# Designing a nanobody against a tyrosine-type recombinase/integrase

The target is a tyrosine-type recombinase/integrase from Hyphomicrobiales, or possibly one domain of it.

Target sequence: MQFLTRSEIEAILSAPDRRTWVGRRDYILILTAVQTGMRLSELVGLDRSAVTIGTGAHIRCFGKGRKERTTPITRMLNVTLKAWLDEPPVGTGSALFPTVRGGRMSPDAVQYLLANDRGAFTKAGQRHQRS

Starting nanobody, numbered sequentially along the chain: QVQLVESGGGVVQAGGSLRLSCAASGSILRGYLVAWYRQAPGNVRRLVAAIWPDSDFTNYEDSVRGRFTISRDNAENTVSLQMNSLKPEDTAIYYCNVASIWTYYGDGDDSWGQGTQVTVSS

Computed backbone of the complex, before any changes:
């Protein structure tokens, strides 16, 4: 089991450039991963409809052959996801974290982008996720 | 716990302005998501505006966008809400709230101030 330190998590979250749409998407995806413990493969599978904002905020997740599970979310994640959902939708797809064309990201594409586009902090994050 | 004190509320006529301030002790606000909420009589607390840690990224409720501005002063360890073009519908108790990524880690910094009343008369 691999745990990230506080400083490692801060470094990973500081890497996306939140002035860009891609940076805001990546920031919120990473924040969701950190605060819920979901794997990147689970996160890219989420639809916008899985998120309930406001009072009793939570994310619903459907695993293969498993019952629906509901994950309560922190106030920070609730407010951050609200800001994300307030942005104009991309395309006609349902993905919570879409590609720039509105499709669904693959887990490998996310891992690759974080490794190649974010420099040392992204590479540090990948190493700390290994057991 | 972060100790929060709101100030700047009062009674103002429609079209007027107020500036709310949230000051903290016990922690540095730069590292927190800081948000203003408001609670009108008979309603639940609702998000008004938020400013994210270590950035100028902000978001606003649609009804206040363009009229309200949230800003951070790291030197004074404060966050402010400038409220312009006030309407009677803005009448509420305004609360400052802080949140961090460390709430899950057990730091317990999901704190509220006591609130400051804003009353907008016609």
């Amino acid at each position: 089991m691999q745990f990230l330190t506080r400083s490692e998590i801060e470094a990973i979250l500081s890497a996306p450039d939140r002035r860009t749409w891609v940076g805001r998407r990546d920031y919120i995806l990473i924040l969701t991963a950190v605060q819920t413990g979901m794997r990147l493969s689970e996160l890219v599978g989420l639809d916008r409809s899985a998120v309930t904002i406001g009072t009793g905020a939570h994310i619903r997740c459907f695993g293969k052959g498993r019952k629906e599970r509901t994950t309560p979310i922190t106030r920070m994640l609730n407010v951050t996801l609200k800001a994300w959902l307030d942005e104009p939708p991309v395309g006609t797809g349902s993905a919570l974290f879409p590609t720039v064309r509105g499709g669904r990201m693959s887990p490998d594409a996310v891992q690759y982008l974080l490794a190649n586009d974010r420099g040392a902090f992204t590479k540090a994050g990948q190493r700390h996720q290994r057991s | 716990q972060v100790q929060l004190v709101e100030s700047g509320g009062g009674v103002v006529q429609a079209g007027g302005s107020l500036r709310l301030s949230c000051a903290a002790s016990g922690s540095i606000l730069r590292g927190y998501l800081v948000a203003w909420y408001r609670q009108a009589p008979g309603n639940v607390r609702r998000l008004v505006a938020a400013i994210w840690p270590d950035s100028d990224f902000t978001n606003y409720e649609d009804s206040v966008r363009g009229r309200f501005t949230i800003s951070r002063d790291n030197a004074e360890n404060t966050v402010s809400l400038q409220m312009n073009s006030l309407k009677p519908e803005d009448t509420a108790i305004y609360y400052c709230n802080v949140a961090s990524i460390w709430t899950y880690y057990g730091d317990g910094d999901d704190s509220w101030g006591q609130g400051t009343q804003v009353t907008v008369s016609s």

Every structure and outcome described here is a computational prediction, and none has been measured.

## The edge of CDR3

What does Y104F do in the nanobody's CDR3 loop?

Predicted affinity increases, and the mutation is carried forward. The binder's Tyr104 only grazes target Gln35, while Phe104 makes a similarly faint contact with target Thr74. The mutation keeps the aromatic ring and removes its hydroxyl, which may make the side chain easier to bury, but such light contacts do not explain the gain.

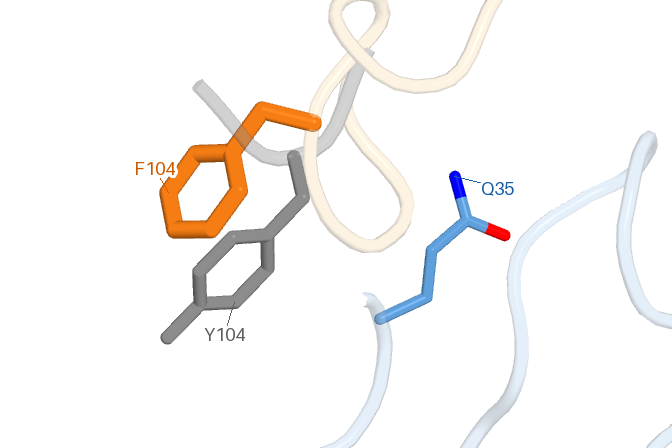
Y104F beside target Gln35, with the old side chain in gray, the new one in orange and the target in blue. These views use one predicted model apiece and draw its polar contacts as dashes; some don't hold up in repeat predictions, and the text doesn't count them.

## The CDR1 and CDR2 face

How does the design fare with L33Y in CDR1 and P53E in CDR2?

By the model, it is much less likely to bind than the best design so far, and both mutations are dropped. Binder Leu33 rests against Met76 and Val79 on a target helix. Binder Pro53 also touches Met76, and its backbone hydrogen-bonds to target Arg18. The variant cannot be placed reliably on the target. A bulky tyrosine or a charged glutamate may suit this nonpolar patch poorly, though their effects cannot be separated.

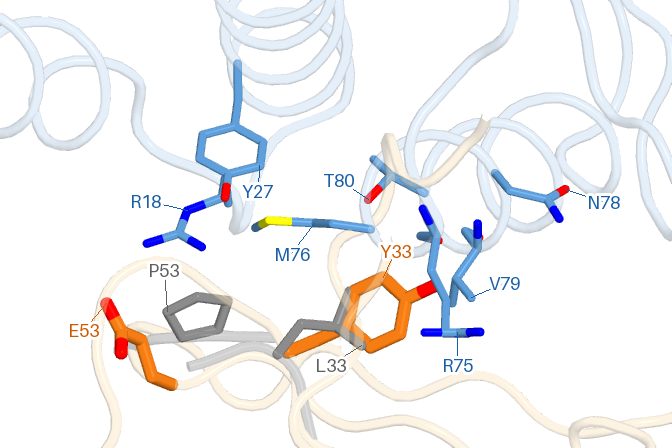
L33Y and P53E laid onto the earlier pose, near target Arg18, Met76 and Val79.

What happens when CDR2 receives P53W and F57E together?

Predicted affinity decreases sharply, so neither is kept. A large indole replaces the compact proline beside target Met76, and a carboxylate replaces the ring that lies against target Arg24 and Ala83. Glutamate could in principle pair with that arginine, but no dependable complex emerges. Crowding, altered loop shape and lost aromatic packing are all possible causes.

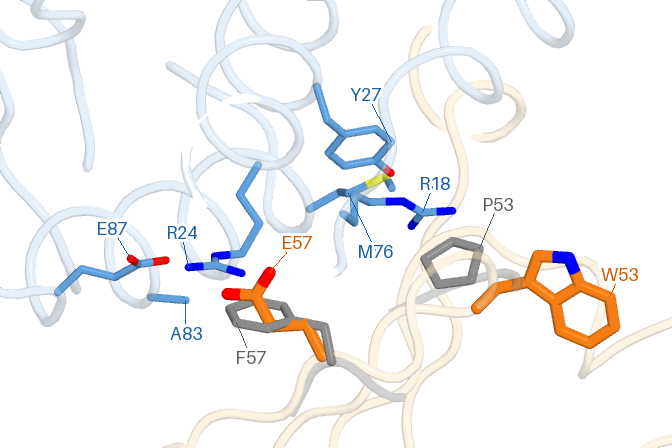
P53W and F57E overlaid on the earlier pose, with target Arg18, Arg24, Met76 and Ala83.

What if P53E is paired with S100L in CDR3?

The variant is far less likely to bind, by the model, and is set aside. Binder Ser100 only brushes target Gln35 and Met76, whereas Pro53 has firmer contacts with target Arg18 and Met76. Where the new side chains would sit is uncertain. Each round replacing Pro53 has fared badly, suggesting that its rigid ring helps shape CDR2, but each includes a second mutation.

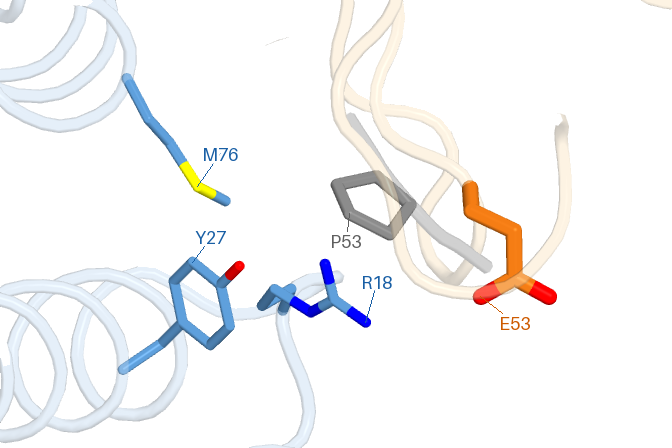
P53E superimposed on the earlier pose, beside target Arg18, Tyr27 and Met76.

What is the effect of W52V alone in CDR2?

It brings a large decrease in predicted affinity, and the binder keeps Trp52. The tryptophan spans two target helices, touching Tyr27 on one and Val79, Thr80 and Ala83 on the other, with a hydrogen bond to Thr80. With valine, the model finds no convincing way to dock the nanobody. Hydrophobicity alone seems insufficient here, since valine has neither the reach of the indole nor its hydrogen-bond donor.

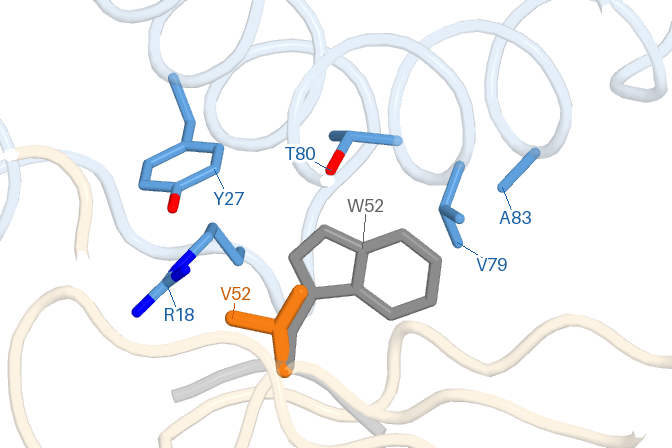
W52V among target Tyr27, Val79, Thr80 and Ala83.

How do L33N in CDR1 and N97W at the base of CDR3 work out?

Predicted affinity decreases steeply, and the pair is discarded. Asparagine puts a polar amide where leucine meets target Met76 and Val79. Tryptophan adds considerable bulk where binder Asn97 just reaches target Arg75. Either could disturb the fit against this helix, and the predicted complex is too uncertain to say which does.

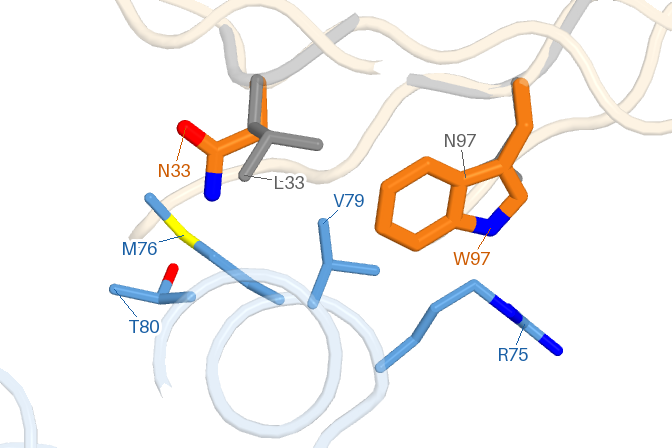
L33N and N97W laid onto the earlier pose, with target Arg75, Met76 and Val79.

## Across CDR2 and CDR3

What comes of combining A50S in CDR2 with Y105F in CDR3?

The model rates this design much less likely to bind, so it goes no further. Binder Ala50 lightly touches target Val79, and binder Tyr105 skims target Val34. One mutation adds a hydroxyl and the other removes one, yet the variant has no reliable placement. Serine may be unwelcome beside a nonpolar valine, but these slight contacts do not account for so large an effect.

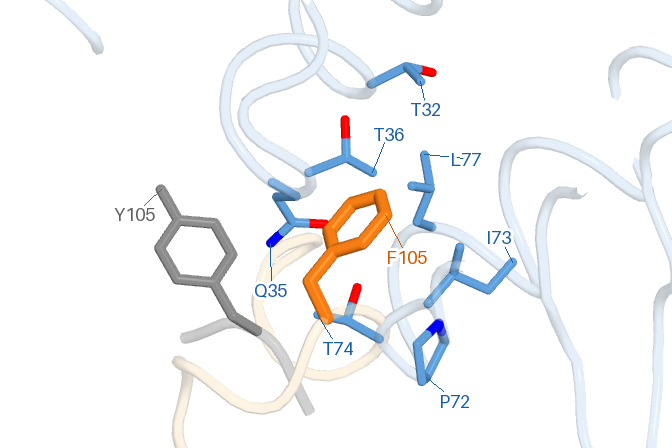
Y105F overlaid on the earlier pose, near target Gln35, Thr36 and Thr74.

And N59L in CDR2 with Y105L in CDR3?

Predicted affinity decreases greatly, and neither mutation stays. Binder Asn59 sits against target Ala83 and hydrogen-bonds to target Asp86; leucine keeps the packing but cannot make the bond. At binder position 105, a faint contact with target Val34 gives way to one with target Arg75. That arginine also gains a hydrogen bond from binder Asn97 and packing from Ala99. The lost bond to Asp86 or the lost aromatic ring may outweigh these additions.

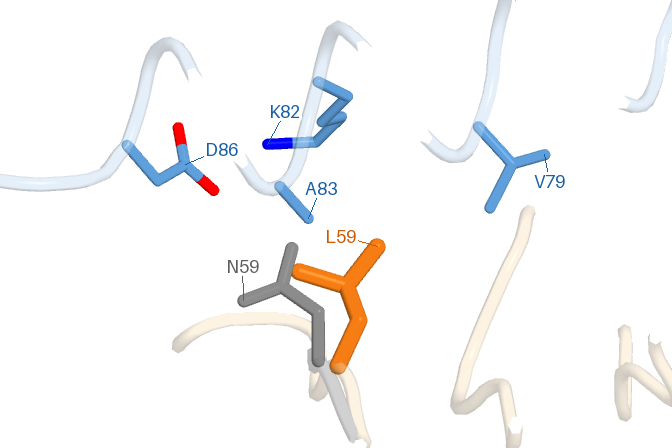
N59L beside target Val79, Lys82, Ala83 and Asp86.

Where do D54N in CDR2 and N97I in CDR3 leave the design?

It is far less likely to bind, by the model, and both are reverted. Binder Asp54 and Asn97 lie at the fringes of target Arg18 and Arg75, respectively. The mutations remove a negative charge near one arginine and a hydrogen-bond acceptor near the other. Both losses could matter, though there is no trustworthy structure of the complex to check.

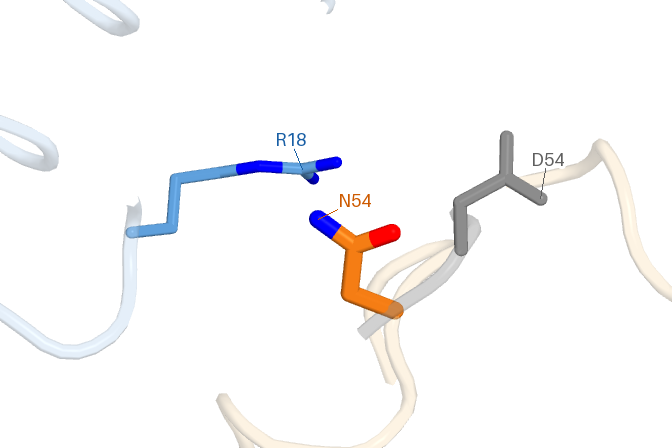
D54N superimposed on the earlier pose, next to target Arg18.

## Along CDR3

How does the nanobody respond to I101T?

Its predicted affinity decreases sharply, so Ile101 remains. This isoleucine nestles among target Leu13, Leu31 and Met76, while its backbone hydrogen-bonds to target Gln35. Threonine is similarly branched but smaller and polar, and the model no longer settles on a binding arrangement. Its hydroxyl is probably a poor match for this hydrophobic pocket.

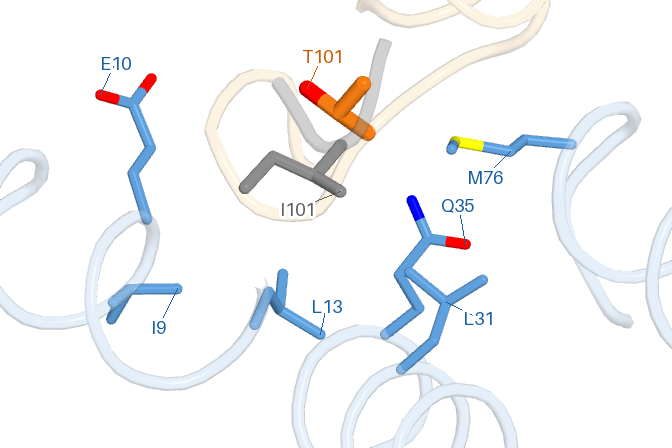
I101T laid onto the earlier pose, among target Leu13, Leu31, Gln35 and Met76.

What do W102L and Y105L do together?

They make binding much less likely, by the model, and are left behind. Binder Trp102 lies along target Arg6, Ile9 and Glu10, and hydrogen-bonds to Glu10. Binder Tyr105 has only its glancing contact with target Val34. The variant cannot be docked with confidence. Losing the broad indole is a plausible cause, but Y105L also appears in an earlier unfavorable pair and may contribute.

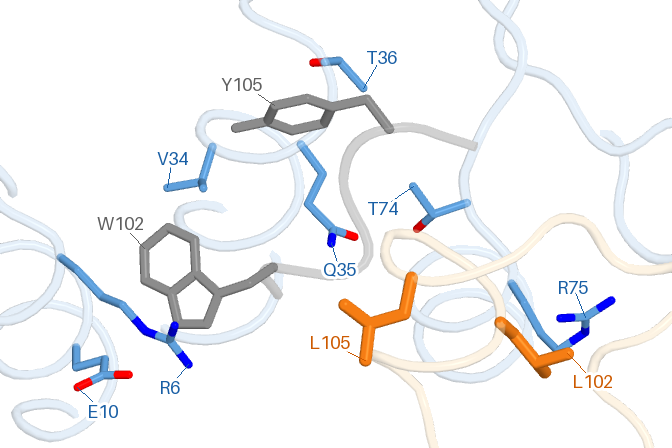
W102L and Y105L overlaid on the earlier pose, with target Arg6, Glu10, Val34 and Arg75.

What about N97V by itself?

Predicted affinity decreases by a wide margin, and the binder retains Asn97. Although the asparagine hardly meets target Arg75, replacing it leaves no credible bound arrangement. Its polar amide may suit the arginine's surroundings or support the base of CDR3; the light contact alone does not explain the result.

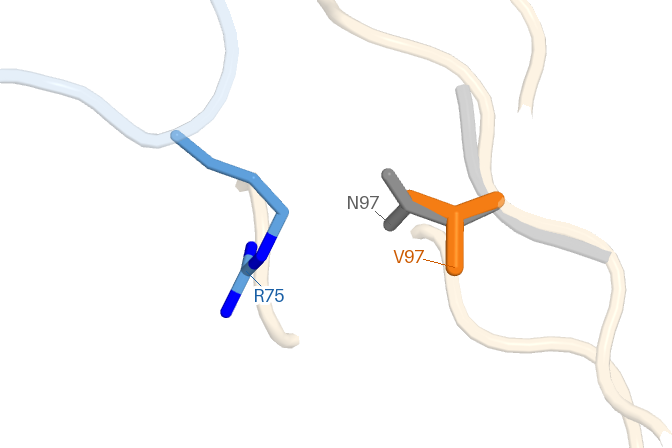
N97V superimposed on the earlier pose, beside target Arg75.

What follows from S55D in CDR2 and S100K in CDR3?

The design becomes far less likely to bind, by the model, so both serines stay. Binder Ser55 grazes target Arg18, and Ser100 brushes target Gln35 and Met76. Aspartate might attract Arg18, while lysine might be repelled by target Arg75, but the variant's placement is too doubtful to show either. Together with the S100L round, this hints that position 100 favors a small residue, although neither round isolates it.

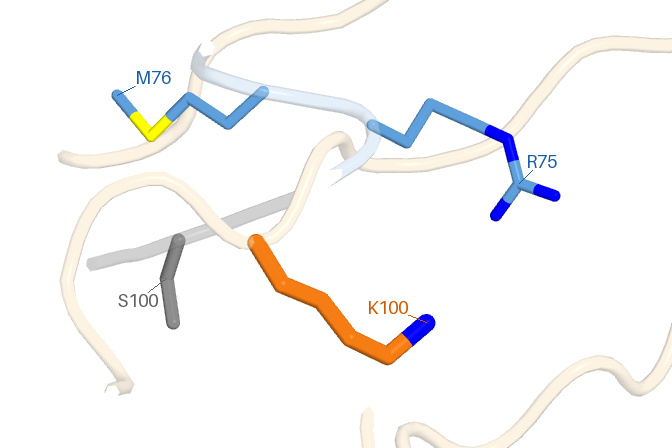
S100K laid onto the earlier pose, near target Arg75 and Met76.

How does N97I behave on its own?

There is a large decrease in predicted affinity, and the mutation is rejected. Isoleucine replaces the amide near target Arg75, and no reliable complex is found. N97I could therefore account for the earlier result with D54N, whose own effect remains unknown. Valine, isoleucine and, in a pair, tryptophan all fare poorly here, suggesting a preference for a small polar side chain.

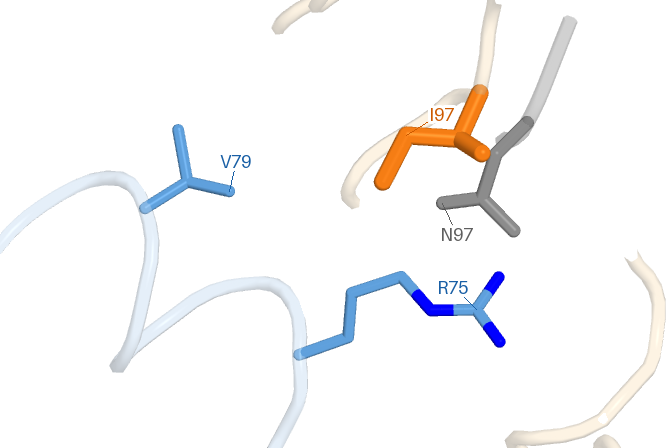
N97I with target Arg75 and Val79.

What difference does I101V make?

By the model, the nanobody is much less likely to bind, so isoleucine is kept. Valine preserves the contact with target Leu13 and the backbone hydrogen bond to Gln35, but no longer reaches Leu31 or Met76. Elsewhere, binder Asp54 gains a salt bridge to target Arg18, while binder Pro53 loses its bond to Arg18 and its contact with Met76. Both valine and threonine are shorter than isoleucine, so filling the pocket appears to matter beyond simply being nonpolar.

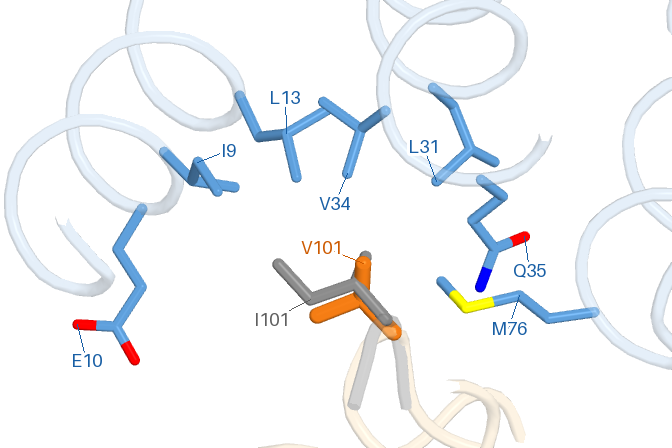
I101V among target Leu13, Leu31, Gln35 and Met76.

## Around the three loops

What is the result of Y32N in CDR1 with G106D in CDR3?

Predicted affinity increases, and this becomes the best design so far. Binder Gly106 has no steady contact, whereas Asp106 forms a salt bridge with target Arg75. Binder Asn97 also gains a hydrogen bond to that arginine, while Pro53 loses its packing against target Met76. Binder position 32 makes no lasting contact before or after. The new charge pair is a plausible explanation, but an indirect contribution from Y32N cannot be excluded.

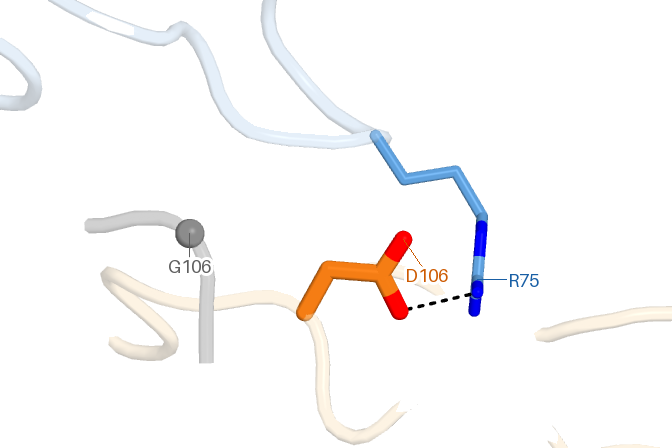
G106D beside target Arg75, with the earlier binder laid onto the new pose.

How does D56G in CDR2 affect this design?

It is far less likely to bind, by the model, and Asp56 is restored. The aspartate lightly touches target Arg19, while glycine makes no steady contact. The nanobody shifts on the target, separating binder Trp52 from target Tyr27 and breaking the bond between binder Asn97 and target Arg75. Glycine's flexibility may loosen CDR2, with effects well beyond the mutated position.

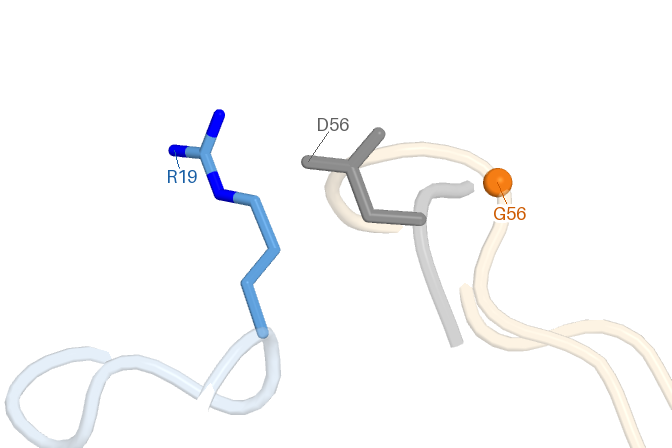
D56G near target Arg19.

What does L33V change in CDR1?

Predicted affinity decreases steeply, so leucine stays. The shorter valine still meets target Met76 but loses Val79. Binder Ser100 and Thr103 gain backbone hydrogen bonds to target Met76 and Arg75, respectively, while binder Arg65 comes close to the like-charged target Lys82. The binder also loses Phe57's packing against target Arg18, Asn97's bond to Arg75 and Ile101's contact with Leu31. Leucine's size and nonpolar character seem to help seat the whole interface, which also fits the paired rounds with tyrosine and asparagine.

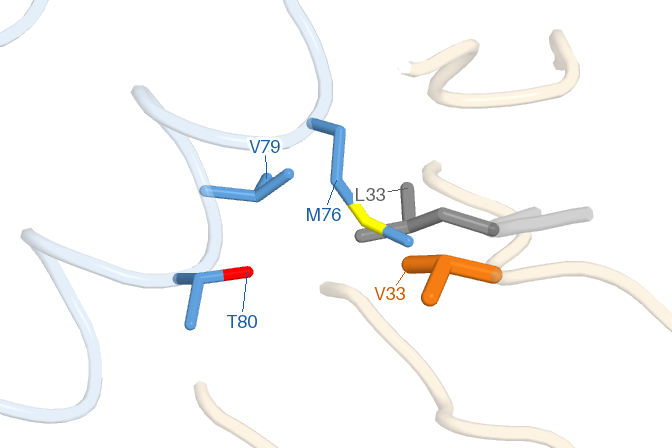
L33V beside target Met76, Val79 and Thr80.

## The whole interface

The best design overall carries Y32N, Y104F and G106D. Its predicted affinity is higher than that of the starting nanobody, and its interface is modelled with confidence.

Final sequence: QVQLVESGGGVVQAGGSLRLSCAASGSILRGNLVAWYRQAPGNVRRLVAAIWPDSDFTNYEDSVRGRFTISRDNAENTVSLQMNSLKPEDTAIYYCNVASIWTFYDDGDDSWGQGTQVTVSS

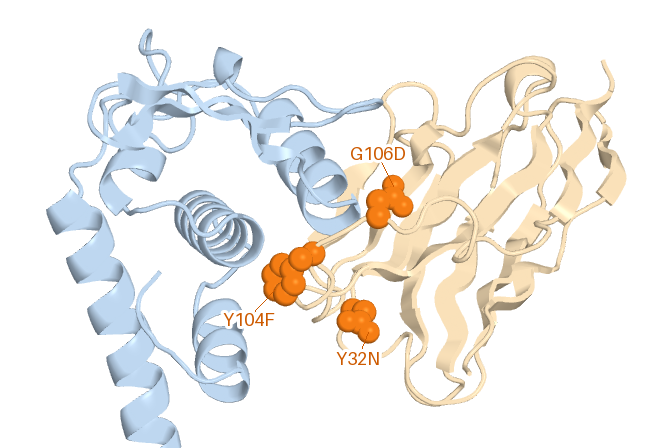
The final complex, with the target in pale blue, the binder in pale orange and the side chains changed by Y32N, Y104F and G106D as orange spheres.

What does this target want from a binder?

The predictions favor closely fitted hydrophobic side chains against the target's helices. Single mutations give the clearest support to binder Leu33 on target Met76 and Val79, Trp52 across target Tyr27, Val79, Thr80 and Ala83, and Ile101 against target Leu13 and Leu31. In the final model, binder Leu47 adds packing on target Val79, Phe57 on Arg18 and Arg24, Trp102 on Arg6, Ile9 and Glu10, and Phe104 on Gln35. At position 104, phenylalanine is favored over tyrosine.

Around this core, the predictions favor complementary polar groups. Target Arg75 receives a salt bridge from binder Asp106, a hydrogen bond from Asn97 and packing from Trp112. Binder Asp54 pairs with target Arg18, and binder Asn59 hydrogen-bonds to target Asp86.

The changes to avoid in the binder, by the model, are smaller side chains at 33, 52 or 101, hydrophobic ones at 97 and glycine at 56. Keeping Pro53, Ser100 and Tyr105 also looks prudent, although that evidence comes only from paired mutations.